# Fitting a minibinder to an SCP2 domain

A tryptophan stands out from one helix of our target, an SCP2 domain-containing protein from Alphaproteobacteria. Beside its broad ring runs a nonpolar surface, bordered by positive charges and a loop.

Target sequence: MGDAHAHAGAAAFEGRMDISGSGFWDLLVAAAADDADLCGKAAHARACAFAVRIDDAQHLLEFHRGVLARLEGKDLTGIRFSISGPRSEWEKVITGAIPYARAINVFHGRLRVEGDALSVLWMTPALWQLWRVSARLVGGIGHG

Starting minibinder, 87 residues: LEKKVLEFLQELLESFKEDDNFDDDFESFSRYVFKELRDDGNDDLFDFFQYLFDSFEFFFEPYPKDDDDDDGEAFIDFLVFAIELLR

Predicted structure:
């Protein structure tokens, strides 16, 4: 039983950082711009816009030439895929408590990925690194 | 194009499940895959698998902490996801 692991990662995120809020995603975009591994992986992938859905909240994002940016508004034109799921699963991914691949696995995970299959596959290494950046961001906030 | 990606991912998953000495067999398998992709002439598919295999250590790195660090578990999770995505 892995009860000890639930204490460490999730505590930094409890009620302090609202991952459904635009403030968190603004911070994540800034942190992503500073991560060379992510920029390299994203530059290899084609430009692609996608949606992150956390319960009822939606955040539109785009990678273009290795740079992650937020898209304003709710216009879904041009969105290639979406990643949707409950806040509790997103918190595990964003804090690094579970691997992204586990969360999107159709048999074990609670995130659902829908859309253009090749766009999803090309973006997956960049997305995986993005969630490593988010885990570092959350842990850095805990340290100050 | 998606069908060929699906076929190669399925082969990769079966090879990974059967082999305990992943490092040596991974090199042999990757040479096989790139030969097949080169013979097919699909540059986008070749670039995709080049990118995937160049990122391979990333798939096997534990998440930043306390994670159960079983070799290949996250990669298997990805392959299962990718195969179901393409079905």
């Amino acid at each position: 039983m892995g009860d000890a692991h639930a204490h460490a990662g999730a505590a930094a995120f409890e009620g302090r950082m609202d991952i459904s809020g635009s403030g968190f995603w603004d911070l994540l975009v800034a942190a992503a711009a500073d991560d060379a591994d992510l920029c390299g992986k994203a530059a290899h992938a084609r430009a692609c816009a996608f949606a992150v859905r956390i319960d009822d909240a939606q955040h539109l994002l785009e990678f273009h030439r290795g740079v992650l940016a937020r898209l304003e508004g709710k216009d879904l034109t041009g969105i290639r895929f979406s990643i949707s799921g409950p806040r509790s699963e997103w918190e595990k991914v964003i804090t690094g408590a579970i691997p992204y691949a586990r969360a999107i696995n159709v048999f074990h995970g609670r995130l659902r990925v829908e859309g253009d299959a090749l766009s999803v596959l090309w973006m997956t290494p960049a997305l995986w690194q993005l969630w490593r950046v988010s885990a570092r961001l959350v842990g850095g906030i805990g340290h100050g | 194009l998606e069908k060929k990606v699906l076929e190669f991912l399925q082969e990769l998953l079966e090879s990974f499940k059967e082999d305990d000495n992943f490092d040596d067999d991974f090199e042999s398998f990757s040479r096989y895959v790139f030969k097949e992709l080169r013979d097919d002439g699909n540059d986008d598919l070749f670039d995709f698998f080049q990118y995937l295999f160049d990122s391979f250590e990333f798939f096997f790195e534990p998440y930043p902490k306390d994670d159960d660090d079983d070799d290949g578990e996250a990669f298997i999770d990805f392959l299962v996801f990718a195969i179901e995505l393409l079905r």

All structures and binding outcomes here come from computation, not measurement. Each mutant is compared with the parent, the best design so far, and its swaps carry forward only if it becomes the new parent. Swapped residues belong to the binder; the residues they touch, including that tryptophan, Trp128, belong to the target.

## Around the target's Trp128

Problem: Tyr63 rests against Pro99 and Trp128, and Phe78 against Leu121 and Thr124. What happens with Tyr63 to Ile and Phe78 to Leu?

Solution: Computed binding goes down sharply, and no reliable complex emerges. The smaller side chains may leave gaps where the rings were.

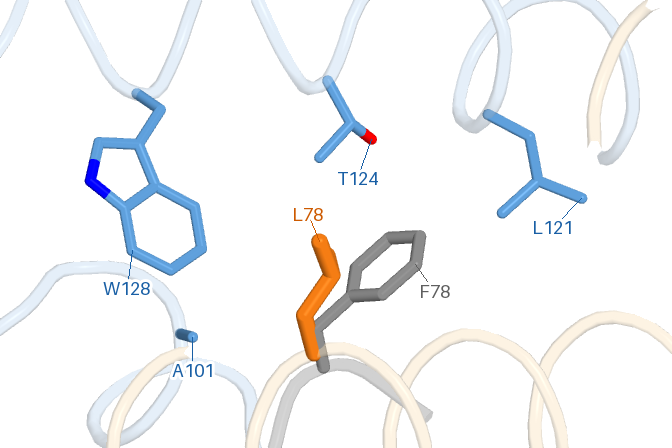
Phe78 to Leu, with the old side chain gray, the new one orange, and target residues including Leu121, Thr124 and Trp128 blue. These views use one predicted model apiece and draw its polar contacts as dashes; only those that persist from model to model count as bonds in the text.

Problem: What about Tyr63 to Trp and Phe78 to His, plus Phe59 to Val at another Trp128 contact?

Solution: This is a far poorer predicted binder, with no trustworthy placement. Histidine may be too polar for this surface, though any of the swaps could be responsible.

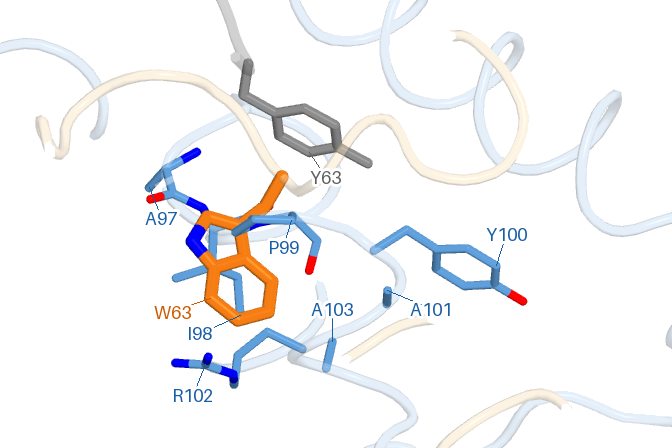
Tyr63 to Trp, overlaid on the parent's pose near target Pro99 and Arg102.

Problem: Phe58 touches Lys41, Trp128 and Arg132. How does Phe58 to Lys fare alongside Pro64 to Glu and Asp67 to Met, loop positions without lasting contacts?

Solution: Computed binding goes down, and the pose is uncertain. Nearby positive target residues may repel the lysine.

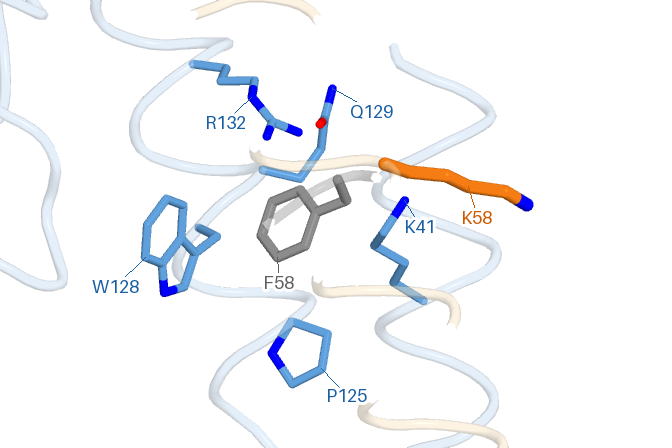
Phe58 to Lys near target Lys41, Trp128 and Arg132.

## Binder helix 4 and the target's loop

Problem: Val80 leans on Phe107. What does Val80 to Glu do?

Solution: It gives a better predicted binder, our new parent. Glu80 keeps the Phe107 contact and hydrogen-bonds to Asn105, while binder Asp77 now bonds to Asn105 through its backbone. Glutamate probably suits this loop by combining a nonpolar stem with a polar tip.

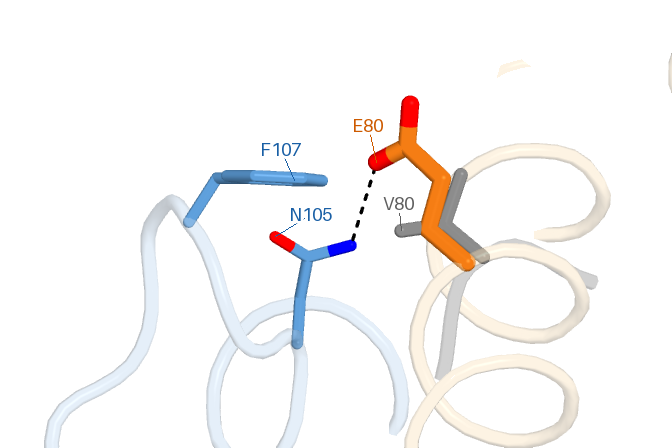
Val80 to Glu beside target Asn105 and Phe107.

Problem: Phe48 lies against Leu121 and Trp122. What if Phe48 to Tyr accompanies Glu80 to Lys at the Asn105 contact?

Solution: The pair is predicted to be strongly deleterious, with no dependable pose. Burying a hydroxyl or reversing the charge could each be costly.

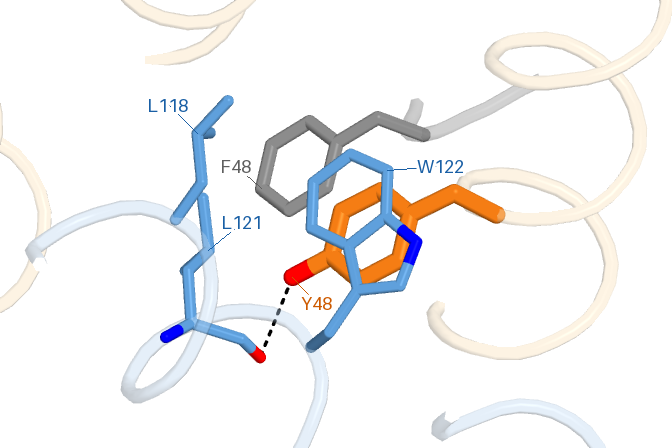
Phe48 to Tyr near target Leu118, Leu121 and Trp122.

Problem: Tyr51 hydrogen-bonds to Lys41's backbone and contacts His44, Trp122 and Pro125; Leu1 grazes Leu118; Phe78 meets Leu121 and Thr124. What follows from Leu1 to Val, Tyr51 to Ser and Phe78 to Asn?

Solution: Computed binding goes down steeply, and the binder cannot be placed reliably. Small polar residues probably cannot replace the rings' packing.

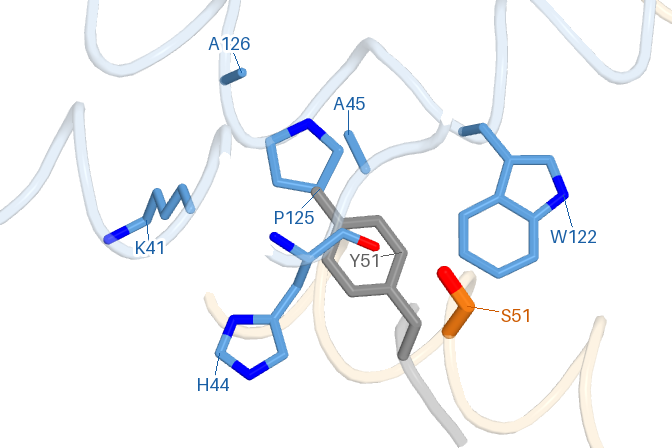
Tyr51 to Ser, overlaid on the parent's pose near target Lys41, His44 and Trp122.

Problem: Glu73 forms a salt bridge with Arg102, Glu80 bonds to Asn105, and Leu86 touches Leu121. What about Glu73 to Lys, Glu80 to Met and Leu86 to Pro?

Solution: The mutant is a much poorer predicted binder, its placement unresolved. Charge repulsion, a lost hydrogen bond and a proline-distorted helix are all plausible causes.

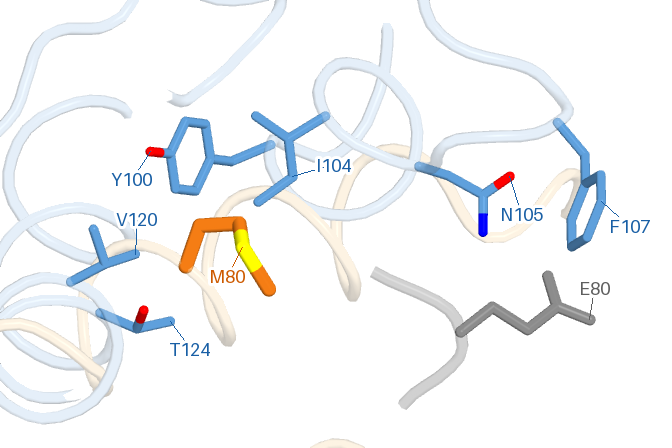
Glu80 to Met, overlaid on the parent's pose near target Asn105 and Phe107.

## The target surface from Leu121 to Arg132

Problem: Leu9 in binder helix 1 and Leu52 in helix 3 make no consistent target contact. What comes of Leu9 to Phe and Leu52 to Tyr?

Solution: Computed binding goes up, and both swaps carry forward. Both rings reach Leu121, and Tyr52 also hydrogen-bonds to its backbone and touches Pro125. Their longer reach probably fills spare space, though their contributions cannot be separated.

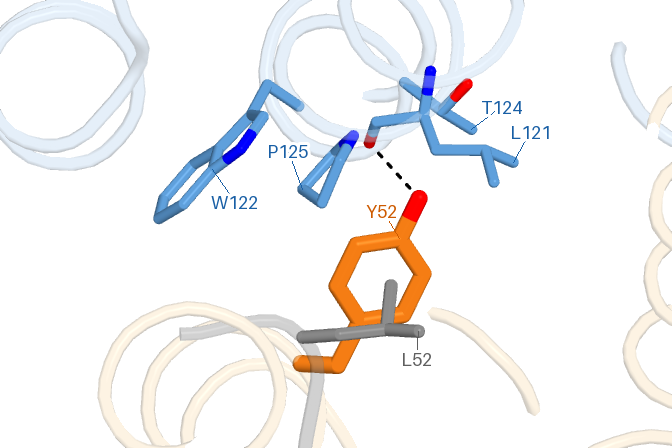
Leu52 to Tyr beside target Leu121 and Pro125.

Problem: Phe9 now touches Leu121, while Phe58 meets Lys41, Pro125, Trp128 and Arg132. How do Phe9 to Tyr and Phe58 to Met fare?

Solution: They are predicted to be deleterious. Met58 settles against Thr124, Pro125 and Trp128. Tyr9 only brushes Leu121, and binder Tyr52 loses its contacts there, suggesting that this patch is disturbed.

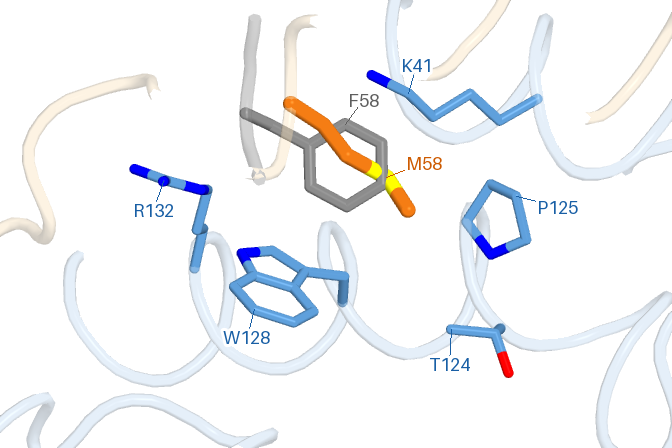
Phe58 to Met near target Thr124, Pro125 and Trp128.

Problem: At the same position, what does Phe58 to Leu do alone?

Solution: It is predicted to be neutral, so the parent stays. Leucine contacts Lys41, Trp128, Gln129 and Arg132, suggesting that a ring is unnecessary here.

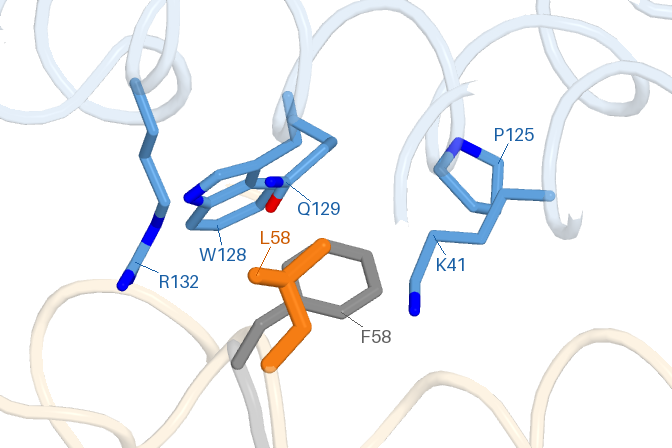
Phe58 to Leu near target Lys41, Trp128, Gln129 and Arg132.

Problem: Phe48 contacts Leu121 and Trp122, Glu84 contacts Val106, and Leu85 contacts Ala117, Val120 and Leu121. What about Phe48 to Ile, Glu84 to Asp and Leu85 to Tyr?

Solution: Computed binding goes down. Ile48 and Asp84 keep their partners, but Tyr85 trades Leu121 for Val113 and a hydrogen bond to Gly115's backbone. Binder Phe78 also leaves Leu121, so thinner packing there may be the cost.

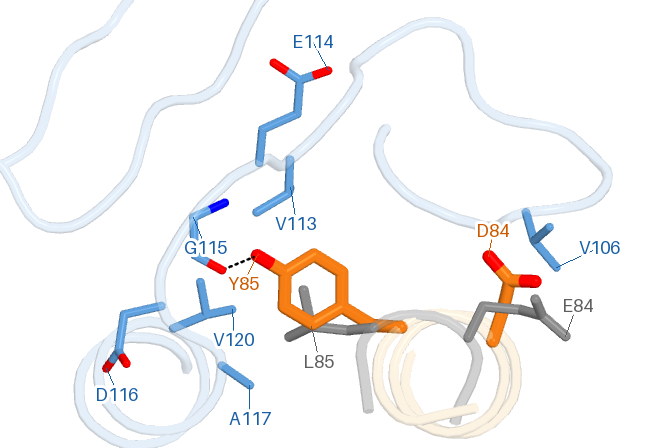
Leu85 to Tyr and Glu84 to Asp near target Val106, Val113 and Gly115.

Problem: Phe58 and Phe59 both touch Trp128, while Asp71 in helix 4 has no regular partner. What happens with Phe58 to Asp, Phe59 to Asp and Asp71 to Phe?

Solution: The combination is predicted to be beneficial and becomes the parent. Asp58 makes no lasting contact, and Asp59 takes over the Arg132 salt bridge from binder Glu61. Phe71 and binder Phe56 now meet Trp128. The likely advantage is a rearrangement that keeps the tryptophan covered while matching the neighboring charge.

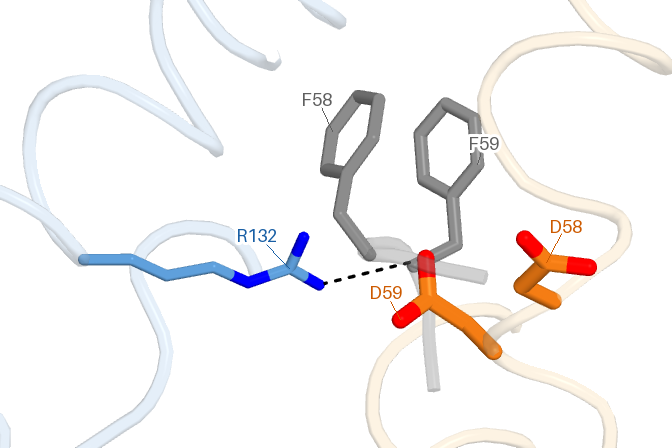
Phe58 to Asp and Phe59 to Asp near target Arg132, with the old binder overlaid on the new pose.

## Along helix 4 and around the rim

Problem: Asp77 pairs with Arg102 and contacts Ala101 and Asn105; Ala82 skims Leu121, which Leu85 also touches. What follows from Asp77 to Ser, Ala82 to Gly and Leu85 to Phe?

Solution: Computed binding goes down sharply. Ser77 keeps the backbone bond to Asn105 but loses the salt bridge, and neither Gly82 nor Phe85 holds Leu121. These losses may add up, and glycine could also loosen the helix.

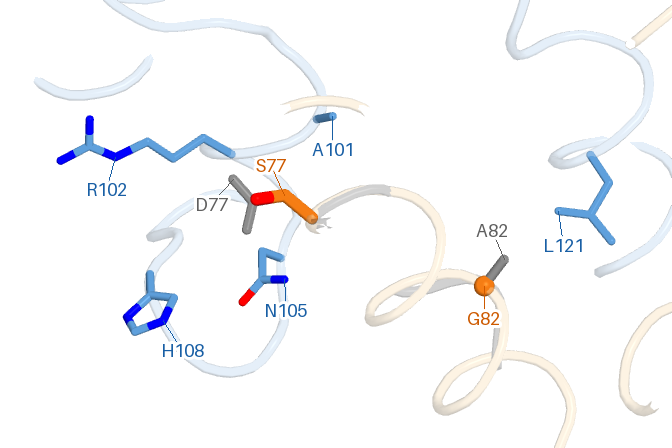
Asp77 to Ser and Ala82 to Gly near target Arg102, Asn105 and Leu121.

Problem: Leu1 and Glu2 rest on Leu118, and Glu84 on Val106. What about Leu1 to Val, Glu2 to Leu and Glu84 to Ser?

Solution: Computed binding is about unchanged, and the parent stays. Val1 loses contact while Leu2 and Ser84 keep theirs, suggesting tolerant edge positions.

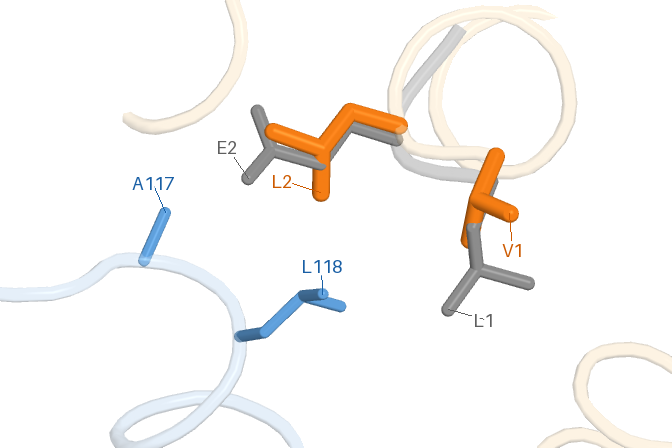
Glu2 to Leu and Leu1 to Val near target Ala117 and Leu118.

Problem: Glu57 in helix 3 has no persistent target partner. Does Glu57 to Thr matter?

Solution: The swap is predicted to be neutral and is not kept. Threonine finds no partner either, which probably explains why.

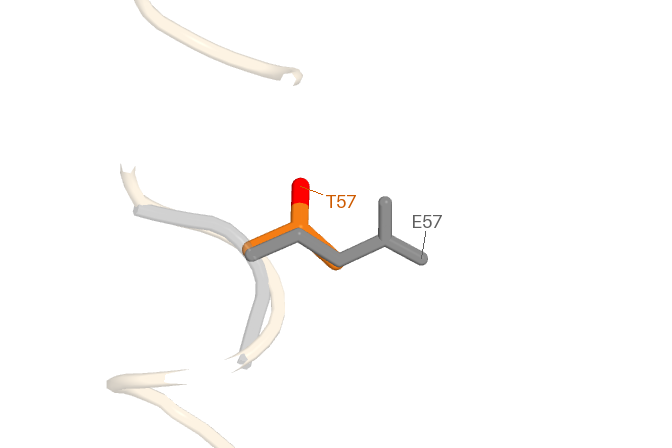
Glu57 to Thr, with no target residue close enough to draw.

Problem: Phe71 sits against Trp128. What does Phe71 to Tyr do?

Solution: It makes a poorer predicted binder. Both Tyr71 and binder Phe75 lose hold of Trp128, although binder Asp59 gains a salt bridge to Lys41. The added hydroxyl seems to disrupt the nonpolar cluster.

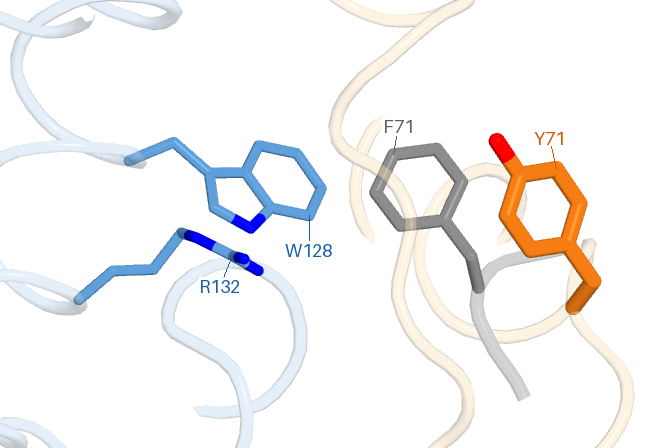
Phe71 to Tyr near target Trp128 and Arg132.

Problem: Phe81 nestles among Ile104, Val113 and Val120; Phe48 meets Leu121 and Trp122; Glu80 meets Asn105 and Phe107. How do Phe48 to Leu, Glu80 to Ser and Phe81 to Leu fare?

Solution: They are predicted to be highly deleterious, leaving no convincing complex. Shrinking all three probably sacrifices both packing and a hydrogen bond.

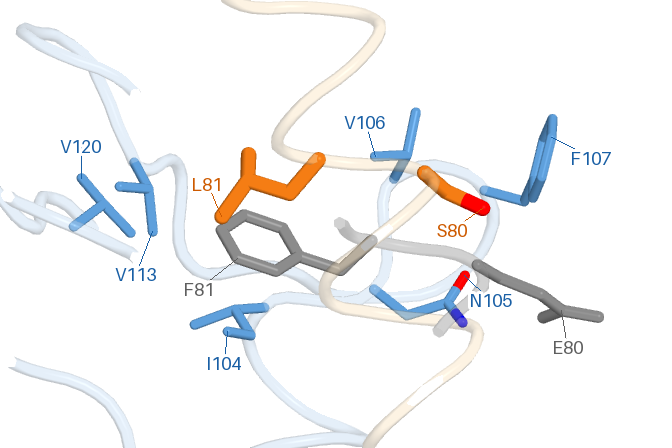
Phe81 to Leu and Glu80 to Ser near target Ile104, Asn105, Val113 and Val120.

Problem: Glu7, Leu37 and Pro62, in binder helices 1, 2 and 3, lack stable target contacts. What comes of Glu7 to Lys, Leu37 to Ala and Pro62 to Asn?

Solution: Computed binding goes up, and all three are kept. None engages the target, so their own contacts do not explain the gain. Elsewhere, binder Tyr51 reaches Ala45, and binder Ser55 gains a backbone hydrogen bond to Lys41.

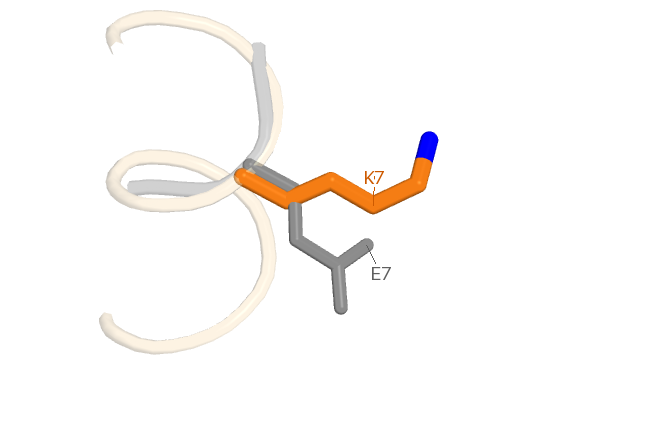
Glu7 to Lys, with no target residue near enough to show.

## The whole interface

That mutant is the overall best, a far better predicted binder than the starting design, with a confidently modelled interface. It carries Lys7, Phe9, Ala37, Tyr52, Asp58, Asp59, Asn62, Phe71 and Glu80.

Final sequence: LEKKVLKFFQELLESFKEDDNFDDDFESFSRYVFKEARDDGNDDLFDFFQYYFDSFEDDFENYPKDDDDDFGEAFIDFLEFAIELLR

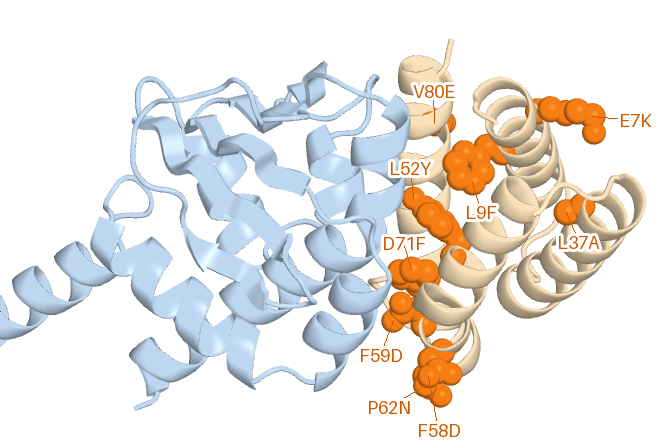
The final complex, with the target pale blue, the binder pale orange and side chains that differ from the start as orange spheres.

The predictions favor aromatic cover for the target's nonpolar surface. Binder Phe9, Phe48, Tyr52 and Phe78 surround Leu121, helped by Leu85 and Leu86, while binder Phe56, Phe71 and Phe75 cover Trp128. Binder Tyr51 and Phe81 extend the packing toward target His44 and Ile104, respectively. Most swaps came in groups, so individual contributions remain uncertain.

Around that core, the predictions favor acidic partners: binder Asp59 for Arg132, Asp77 for Arg102 and Glu80 for Asn105. Binder positions 1, 2, 57 and 84 appear tolerant, and 58 needs no ring. For predicted binding, avoid adding a hydroxyl to Phe71, and be wary of shrinking the rings at 48, 51, 78 and 81, placing lysine beside the target's positive charges, or uncovering its Leu121.